# Nanobody swaps against a YchJ-like protein

Our target was a bacterial protein containing a YchJ-like middle NTF2-like domain. The site ran across helices on one side and strands on the other, with loops at its edges.

The target sequence, possibly one domain of the protein: MQCYCGSKKDFSGCCEPFLKDSSKPLTCEELMRSRYSAYLLVNADYIINTTVKENRYEDDLELIKEYAKSVTWLSLEILHVEKNIVEFKAYYRDVNGVKVQHEKSNFVYEDDMWLYKDGKLFNSKIERNKPCPCGSGKKYKKCCEKQATL

The starting nanobody: QLQLQESGPGLVKPSETLSLTCTVSGGSVGSSWAFWSWIRQPPGKGLEWIGHIQGSGNTYYNPSLENRVTISVDTSKNQFSLKLSSVTAADTAVYYCARSLHPHFDSLDFQYRGQGTLVTVSS

This is the structural model for those sequences.
């Protein structure tokens, strides 16, 4: 099966080895893609264990599970990658329609592993004339945008 | 169990700064997986999202208000706060603090919110 992260590789050759802890991401992009797959699979332990320790809080496990379960994950779009930075759009659906989380995320390499540190969010609109993130093959304006107004 | 409580003055004079605090119990404002939001409902109108803050200090504000809004977090008191400067009668509303798990730049689907506090802008 193709990997959830949108790399177009098989899951077994992409995110699965990282989620199973049989190998470690070699770049922050590989880590980011594996974290997206972890959210989709509700693997909260992976998310915690790949976050810098100073940004972990007592209730995170339950919050991550709620976060991951509260929406239907649609797709991941990587916009920009630097050594320690990934900028991405994660598309999801909730009760109010299709939404996007647009984030520029900072990563660090510590103790022989890549870790998520923090990120800055942007308010981005889903482009009306691009293919709908739901995968219908229709433009957003003629698919999920039109459905939300009805 | 997560609880949110708004506090602050109910009456603010025009041109002054509206200042509210939200006290959070049963959860940590510092978490990266929560968005701590301010929303308001003017009399006879729908809910309006003001902005949010993550525990890291990252903020995003409603563009229509961004020049007047500051949201801050105090992890030591487990609180976050709103300051809205240069208020007018149009800023009279019931103000709510809320938690969401996803960024809600134009969405009002909040899982938890406080009871709300009326702030009246009047001489």
């Amino acid at each position: 099966m193709q990997c959830y992260c949108g790399s177009k590789k098989d899951f077994s050759g992409c995110c699965e080895p990282f989620l199973k802890d049989s190998s470690k991401p070699l770049t922050c992009e590989e880590l980011m893609r594996s974290r997206y797959s972890a959210y989709l699979l509700v693997n909260a332990d992976y998310i915690i264990n790949t976050t810098v320790k100073e940004n972990r809080y007592e209730d995170d496990l339950e919050l991550i599970k709620e976060y991951a379960k509260s929406v239907t994950w649609l797709s991941l779009e990587i916009l920009h990658v630097e050594k320690n930075i990934v900028e991405f759009k994660a598309y999801y659906r909730d009760v109010n329609g299709v939404k996007v989380q647009h984030e520029k995320s900072n990563f660090v390499y510590e103790d022989d592993m890549w870790l998520y540190k923090d990120g800055k969010l942007f308010n981005s609109k889903i482009e009306r004339n691009k293919p709908c993130p739901c995968g219908s093959g229709k433009k957003y304006k003629k698919c999920c945008e039109k459905q939300a107004t009805l | 169990q997560l609880q949110l409580q708004e506090s602050g003055p109910g009456l603010v004079k025009p041109s002054e700064t509206l200042s509210l605090t939200c006290t959070v119990s049963g959860g940590s404002v510092g978490s990266s997986w929560a968005f701590w939001s301010w929303i308001r409902q003017p009399p006879g109108k729908g809910l309006e999202w003001i902005g949010h803050i993550q525990g890291s200090g990252n903020t995003y504000y409603n563009p229509s208000l961004e020049n007047r809004v500051t949201i801050s977090v105090d992890t030591s008191k487990n609180q976050f706060s709103l300051k809205l400067s240069s208020v007018t009668a149009a800023d009279t509303a019931v103000y709510y603090c809320a938690r969401s798990l996803h960024p809600h730049f134009d969405s009002l689907d909040f899982q938890y919110r406080g009871q709300g506090t009326l702030v009246t802008v009047s001489s």

All structures and binding effects here were computed, not measured in a laboratory. Residues are numbered sequentially along each chain, not by an antibody scheme.

At the outset, the nanobody's CDR1 loop set Trp33 against the helices, CDR2 reached target Gly119 and Asn123, and CDR3 spanned helix and strands. We will compare each trial with the template, meaning the best design up to that point.

## Trial 1: W33Y + Q111N

W33Y + Q111N was predicted to improve binding and became the template. Trp33 had hydrogen-bonded to target Tyr39. The smaller tyrosine still lay against target Ile47, Asp60 and Ile64, added Leu63, and bonded to Arg35 and Thr51 instead. In CDR3, Asn111 hydrogen-bonded to target Glu66, which glutamine had only grazed. Either swap could have supplied the gain.

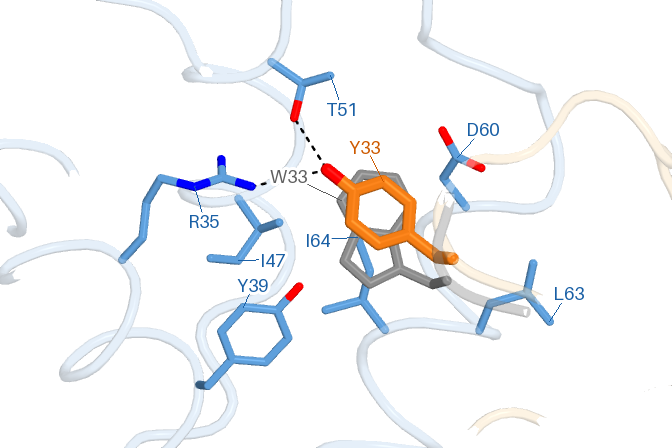
W33Y among target Arg35, Tyr39, Thr51 and Asp60, with the old side chain gray, the new one orange and target residues blue. These views use one predicted model apiece and draw its polar contacts as dashes; a bond that most other predictions lack is treated as absent in the text.

## Trial 2: P103S + H104W

P103S + H104W gave a poorer predicted binder. Pro103 in CDR3 had rested on target Tyr67, Gln101 and Leu121, and serine kept only Leu121. Trp104 reproduced histidine's contacts with target Tyr92 and Lys99, but the nanobody's His102 lost its hydrogen bonds to target Ser70 and Asp94. Perhaps proline's rigid ring had helped shape the loop.

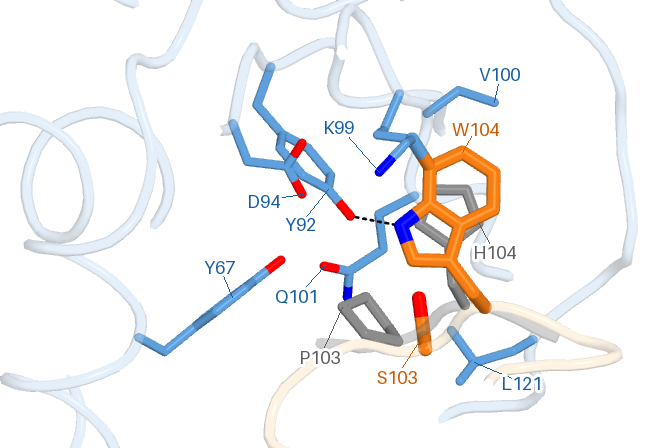
P103S + H104W beside target Tyr67, Tyr92, Lys99, Gln101 and Leu121.

## Trial 3: S31Y + L101E

With S31Y + L101E, the nanobody was predicted to bind far worse. Ser31 had hydrogen-bonded to target Asp60, while Leu101 had lain along target Leu63, Glu66 and Tyr67. The variant could not be placed reliably, so crowding by tyrosine and repulsion between glutamates remained only possibilities.

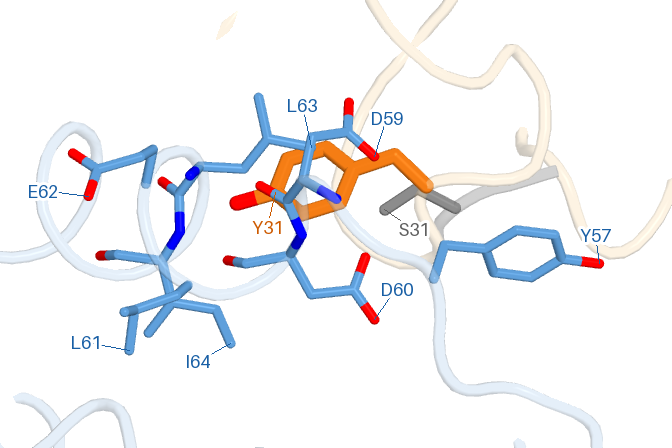
S31Y, laid onto the template's pose, near target Tyr57, Asp60 and Leu63.

## Trial 4: Y33V + D109S

Y33V + D109S was predicted to be strongly deleterious. Valine lost tyrosine's hydrogen bonds to target Arg35 and Thr51, along with its contact with Ile47. Ser109 removed a negative charge near target Asp94 and bonded to Asn96. Since that looked favorable, suspicion fell on the shortened side chain at 33.

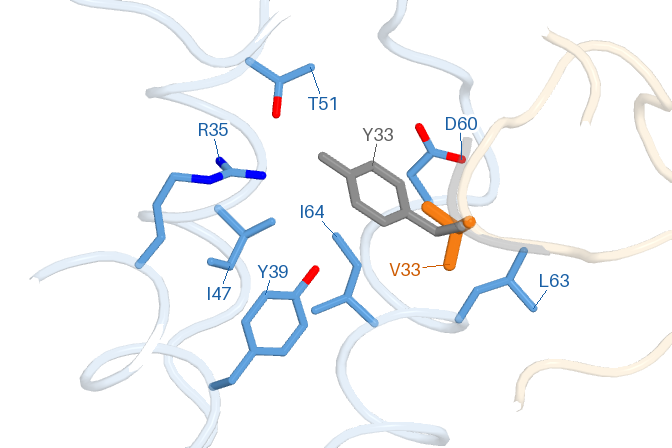
Y33V among target Arg35, Ile47, Thr51 and Ile64.

## Trial 5: S32L + Q54R

S32L + Q54R made a better predicted binder, and both swaps were carried into the template. The old side chains had scarcely reached the target. Now Leu32 settled against target Asn55 and Tyr116, while Arg54 in CDR2 formed a salt bridge with target Glu103 and hydrogen-bonded to Tyr116 and the Gly119 backbone. Added packing, charge pairing or both may have helped.

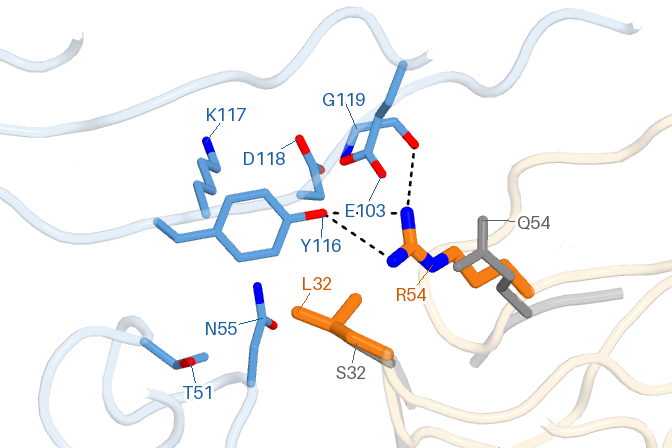
S32L + Q54R with target Asn55, Glu103, Tyr116 and Gly119.

## Trial 6: S28K + Y112K

S28K + Y112K was predicted to be neutral, so the template stood. Lys28 stayed against target Tyr57 but gave up serine's hydrogen bonds to Asp59, suggesting that they mattered little. Neither side chain at nanobody position 112 made a lasting contact.

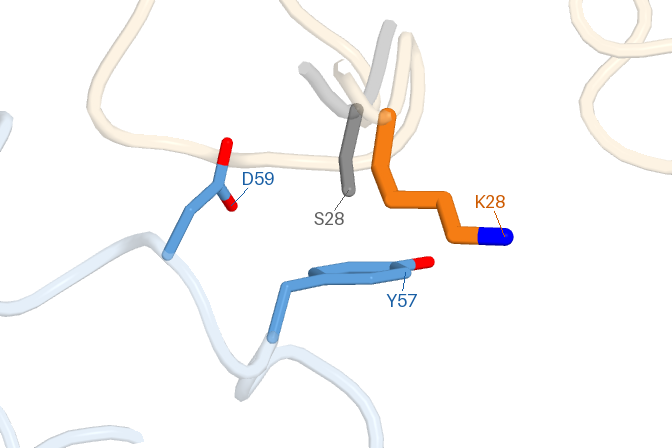
S28K beside target Tyr57 and Asp59.

## Trial 7: R54T + Y60E

The CDR2 pair R54T + Y60E was predicted to impair binding. Short, uncharged threonine lost arginine's links to target Glu103, Tyr116 and Gly119. Glu60 kept a hydrogen bond to target Asn123 but lacked tyrosine's packing there. The pair also made the loop more negative, and we cannot separate these effects here.

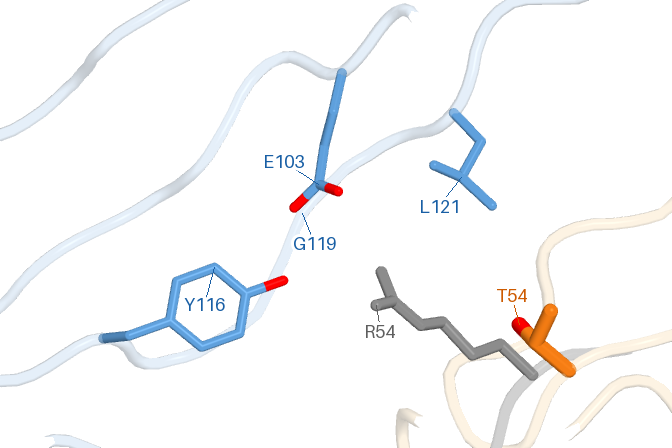
R54T with target Glu103, Tyr116, Gly119 and Leu121.

## Trial 8: S56R + F105H

S56R + F105H left predicted binding about the same and was not kept. Nanobody position 56 only skimmed the target, before and after. Phe105 had covered target Leu121, Phe122 and Asn123, whereas histidine found no stable partner. The contacts did not explain why that loss was tolerated.

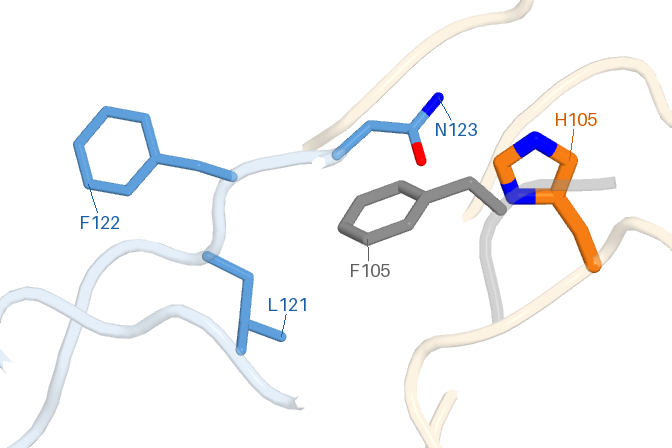
F105H near target Leu121, Phe122 and Asn123.

## Trial 9: P103S + D109I

P103S + D109I produced a far poorer predicted binder. Ser103 again let go of target Tyr67 and Gln101, although Ile109 gained packing against target Asn96. Losing proline was a plausible cause, but the contacts did not account for so large a drop.

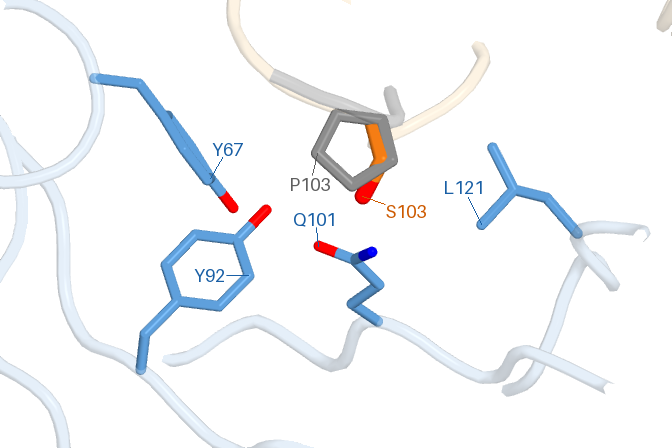
P103S among target Tyr67, Tyr92, Gln101 and Leu121.

## Trial 10: S31M + R99F

S31M + R99F was predicted to impair binding severely. Methionine removed the hydroxyl that had bonded to target Asp60, and phenylalanine removed a positive charge lying loosely by target Leu63 and Glu66. No dependable model of the complex emerged, leaving the new contacts unknown.

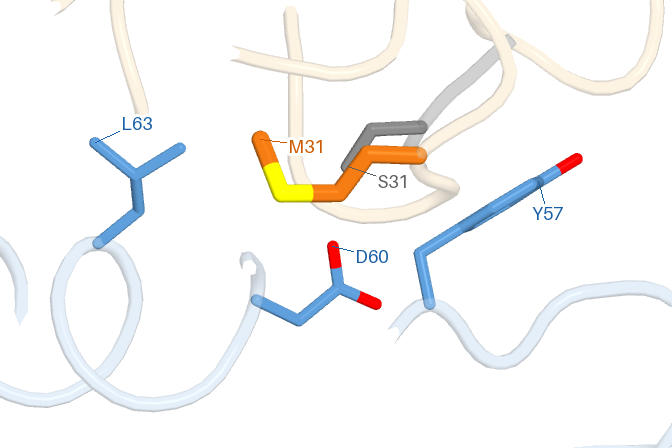
S31M near target Tyr57, Asp60 and Leu63.

## Trial 11: L101K + H104W

The L101K + H104W variant was predicted to bind worse. Leu101 had leaned on target Leu63 and Glu66, but lysine held neither, despite a charge complementary to the glutamate. Trp104 spread from target Lys99 onto Tyr92 and Asp94, while the nanobody's His102 lost its bond to target Ser70. This helix face seemed to prefer a nonpolar partner at 101.

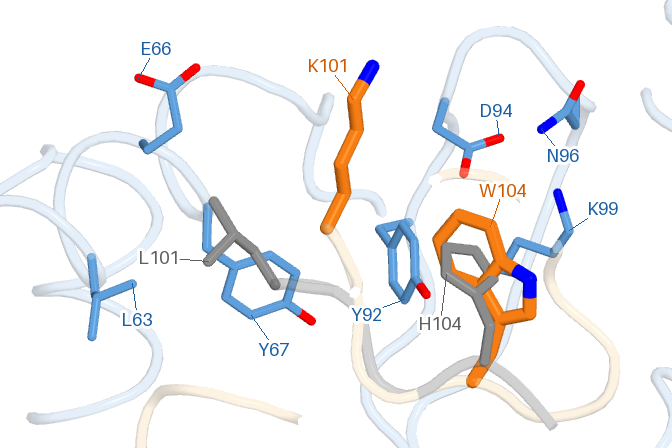
L101K + H104W with target Leu63, Glu66, Tyr92, Asp94 and Lys99.

## Trial 12: G30W + L32Q

In CDR1, G30W + L32Q was predicted to be deleterious. Trp30 gained packing against target Tyr57, but polar Gln32 merely brushed target Asn55 and Tyr116, where leucine had nestled. Hydrogen bonds from nanobody Tyr33 to target Arg35 and from nanobody Arg54 to target Tyr116 also disappeared. Either swap may have unsettled the local fit.

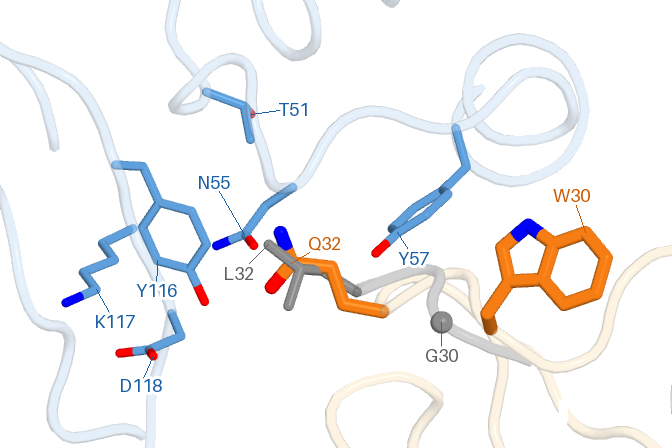
G30W + L32Q beside target Asn55, Tyr57 and Tyr116.

## Trial 13: S31Y + R99Y

S31Y + R99Y was predicted to bind much worse. Aromatic rings replaced the serine bonded to target Asp60 and the arginine near target Glu66, and the binding geometry became uncertain. Every bulky swap at 31 had now fared this way, suggesting limited room, although none was tested alone.

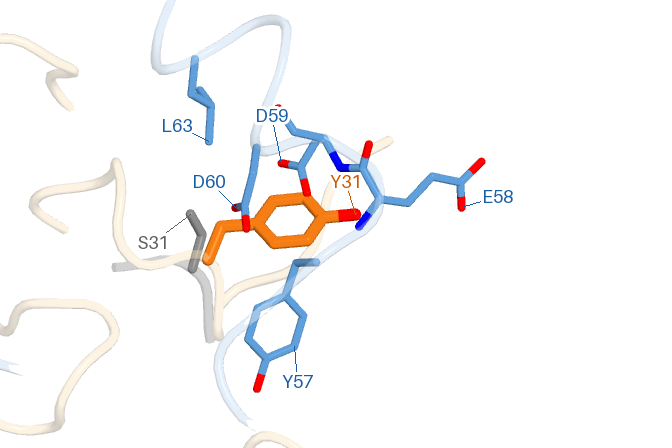
S31Y, overlaid on the template's pose, beside target Tyr57, Asp59 and Asp60.

## Trial 14: L32W + F35R

L32W + F35R yielded a much poorer predicted binder. Leu32 had fitted against target Asn55 and Tyr116, and nanobody Phe35 against target Leu121. Tryptophan may have been too large, or arginine ill-suited to a hydrophobic neighbor, but without a trustworthy pose both ideas stayed conjectural.

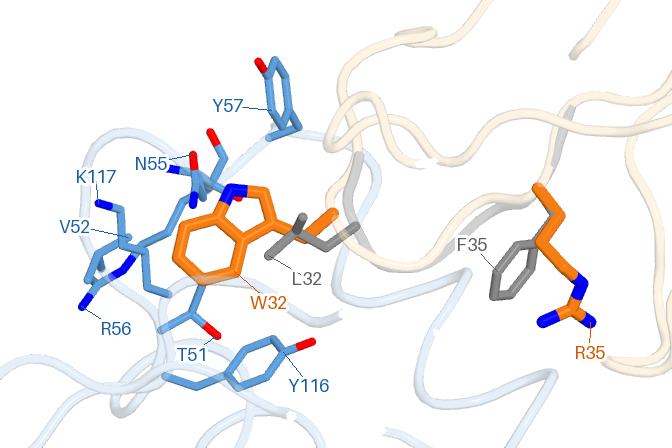
L32W + F35R, laid onto the template's pose, near target Thr51, Asn55 and Tyr116.

## Trial 15: P103L + F105Y

P103L + F105Y was predicted to impair binding. Though hydrophobic, Leu103 failed to reproduce proline's close fit with target Tyr67, Gln101 and Leu121. Tyr105 left target Leu121 but added hydrogen bonds to the backbone of Phe122 and Asn123. Proline's particular shape again looked important.

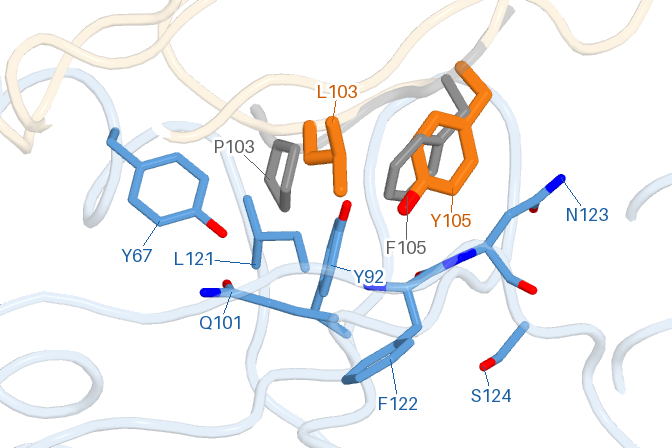
P103L + F105Y with target Tyr67, Gln101, Leu121, Phe122 and Asn123.

## Trial 16: S28G + H104Y

With S28G + H104Y, predicted binding was essentially unchanged, and the template stayed. Gly28 lost the hydrogen bonds to target Asp59. Tyr104 traded target Lys99 for Gln101 and Leu121 and bonded to the backbone of target His102 and Phe122. Meanwhile, nanobody Phe35 and Phe105 came away from target Leu121, so gains and losses may have cancelled.

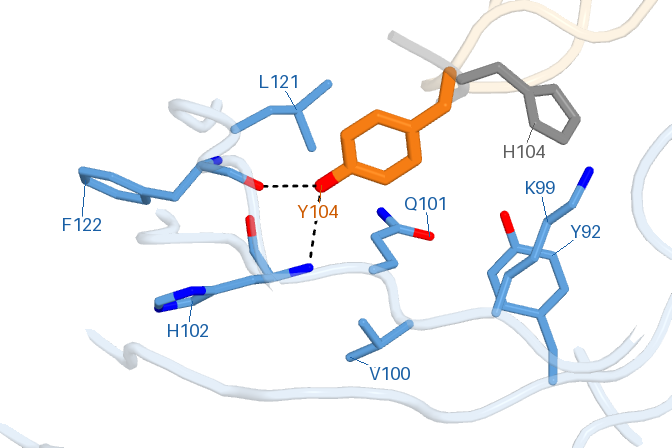
H104Y among target Lys99, Gln101, His102, Leu121 and Phe122.

## Trial 17: S28G + Y33M

S28G + Y33M was predicted to be highly deleterious. Methionine lay against target Leu63, Ile64 and Tyr67, but lost Ile47, Asp60 and the hydrogen bonds to Arg35 and Thr51. Gly28 again gave up bonding to target Asp59, yet that had been tolerated in the previous trial, making Y33M the likelier cause.

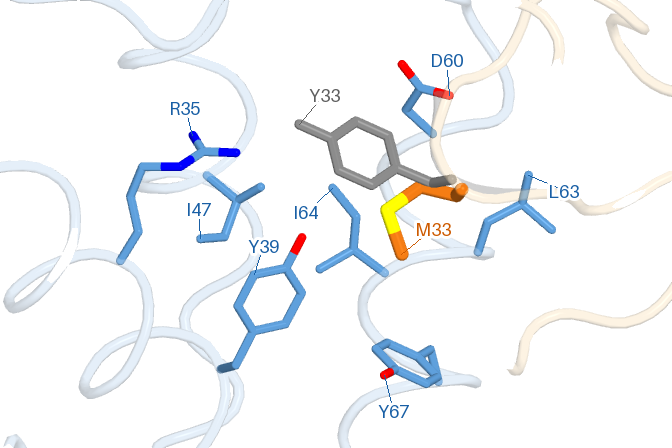
Y33M among target Arg35, Ile47, Leu63, Ile64 and Tyr67.

## Trial 18: S28R + R54I

S28R + R54I was predicted to be neutral and was not adopted. Arg28 retained only target Tyr57, and Ile54 lost the salt bridge to target Glu103 along with arginine's hydrogen bonds. Nanobody Tyr60 shifted its packing from target Asn123 to Leu121 and bonded to that residue's backbone, perhaps compensating. Arg54 thus appeared replaceable, which cast more suspicion on Y60E in trial 7.

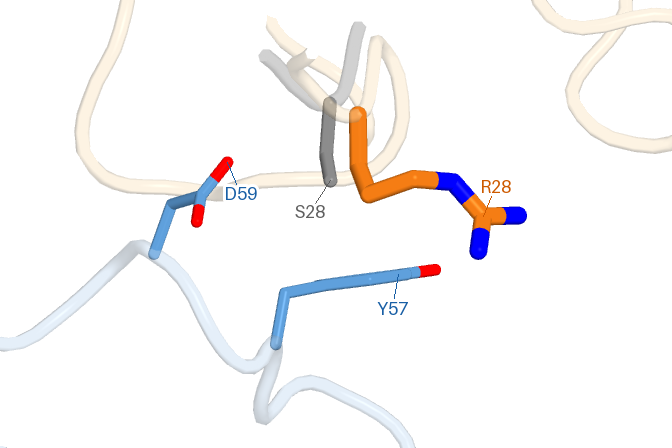
S28R beside target Tyr57 and Asp59.

## S32L + W33Y + Q54R + Q111N

The best design overall was the template from trial 5, which was predicted to bind far better than the start and had a confidently modelled interface.

Its sequence: QLQLQESGPGLVKPSETLSLTCTVSGGSVGSLYAFWSWIRQPPGKGLEWIGHIRGSGNTYYNPSLENRVTISVDTSKNQFSLKLSSVTAADTAVYYCARSLHPHFDSLDFNYRGQGTLVTVSS

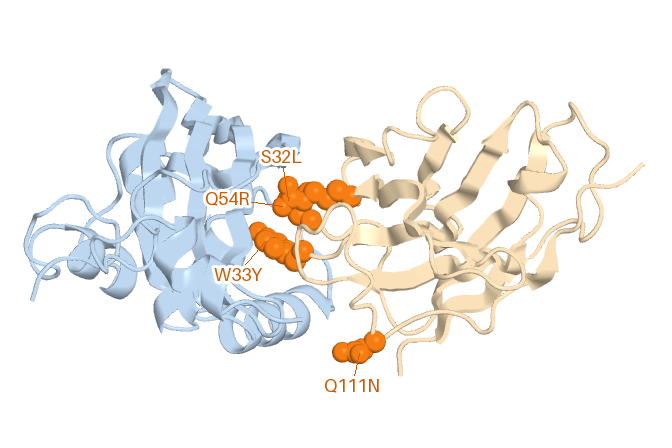
The whole final complex, with the target pale blue, the nanobody pale orange and the side chains of S32L + W33Y + Q54R + Q111N as orange spheres.

## What this target wanted from a binder

So what did the predictions favor? Because swaps came in pairs, each preference is an inference. In CDR1, they favored tyrosine at 33, with its ring among target Ile47, Leu63 and Ile64 and hydrogen bonds to Arg35 and Thr51. Around it, they favored a small hydrogen-bond donor at 31 facing target Asp60, a medium-sized hydrophobic residue at 32 against target Tyr116, and phenylalanine at 35 on target Leu121.

In CDR3, they favored nonpolar Leu101 along the helix, His102 bonding to target Ser70 and Asp94, and Pro103 bridging helix and strands. In CDR2, the best design paired Arg54 with target Glu103 and kept an aromatic Tyr60, although isoleucine was tolerated at 54 in one pairing. Nanobody positions 28, 56, 104, 105 and 112 also accepted some change.

The swaps to avoid, by these predictions, were bulk at 31, aliphatic residues at 33, charge at 101 and replacement of Pro103. Glutamine or tryptophan at 32, arginine at 35, glutamate at 60, aromatics at 99 and tryptophan at 104 also appeared only in poorer predicted binders, though their partner swaps may have been responsible.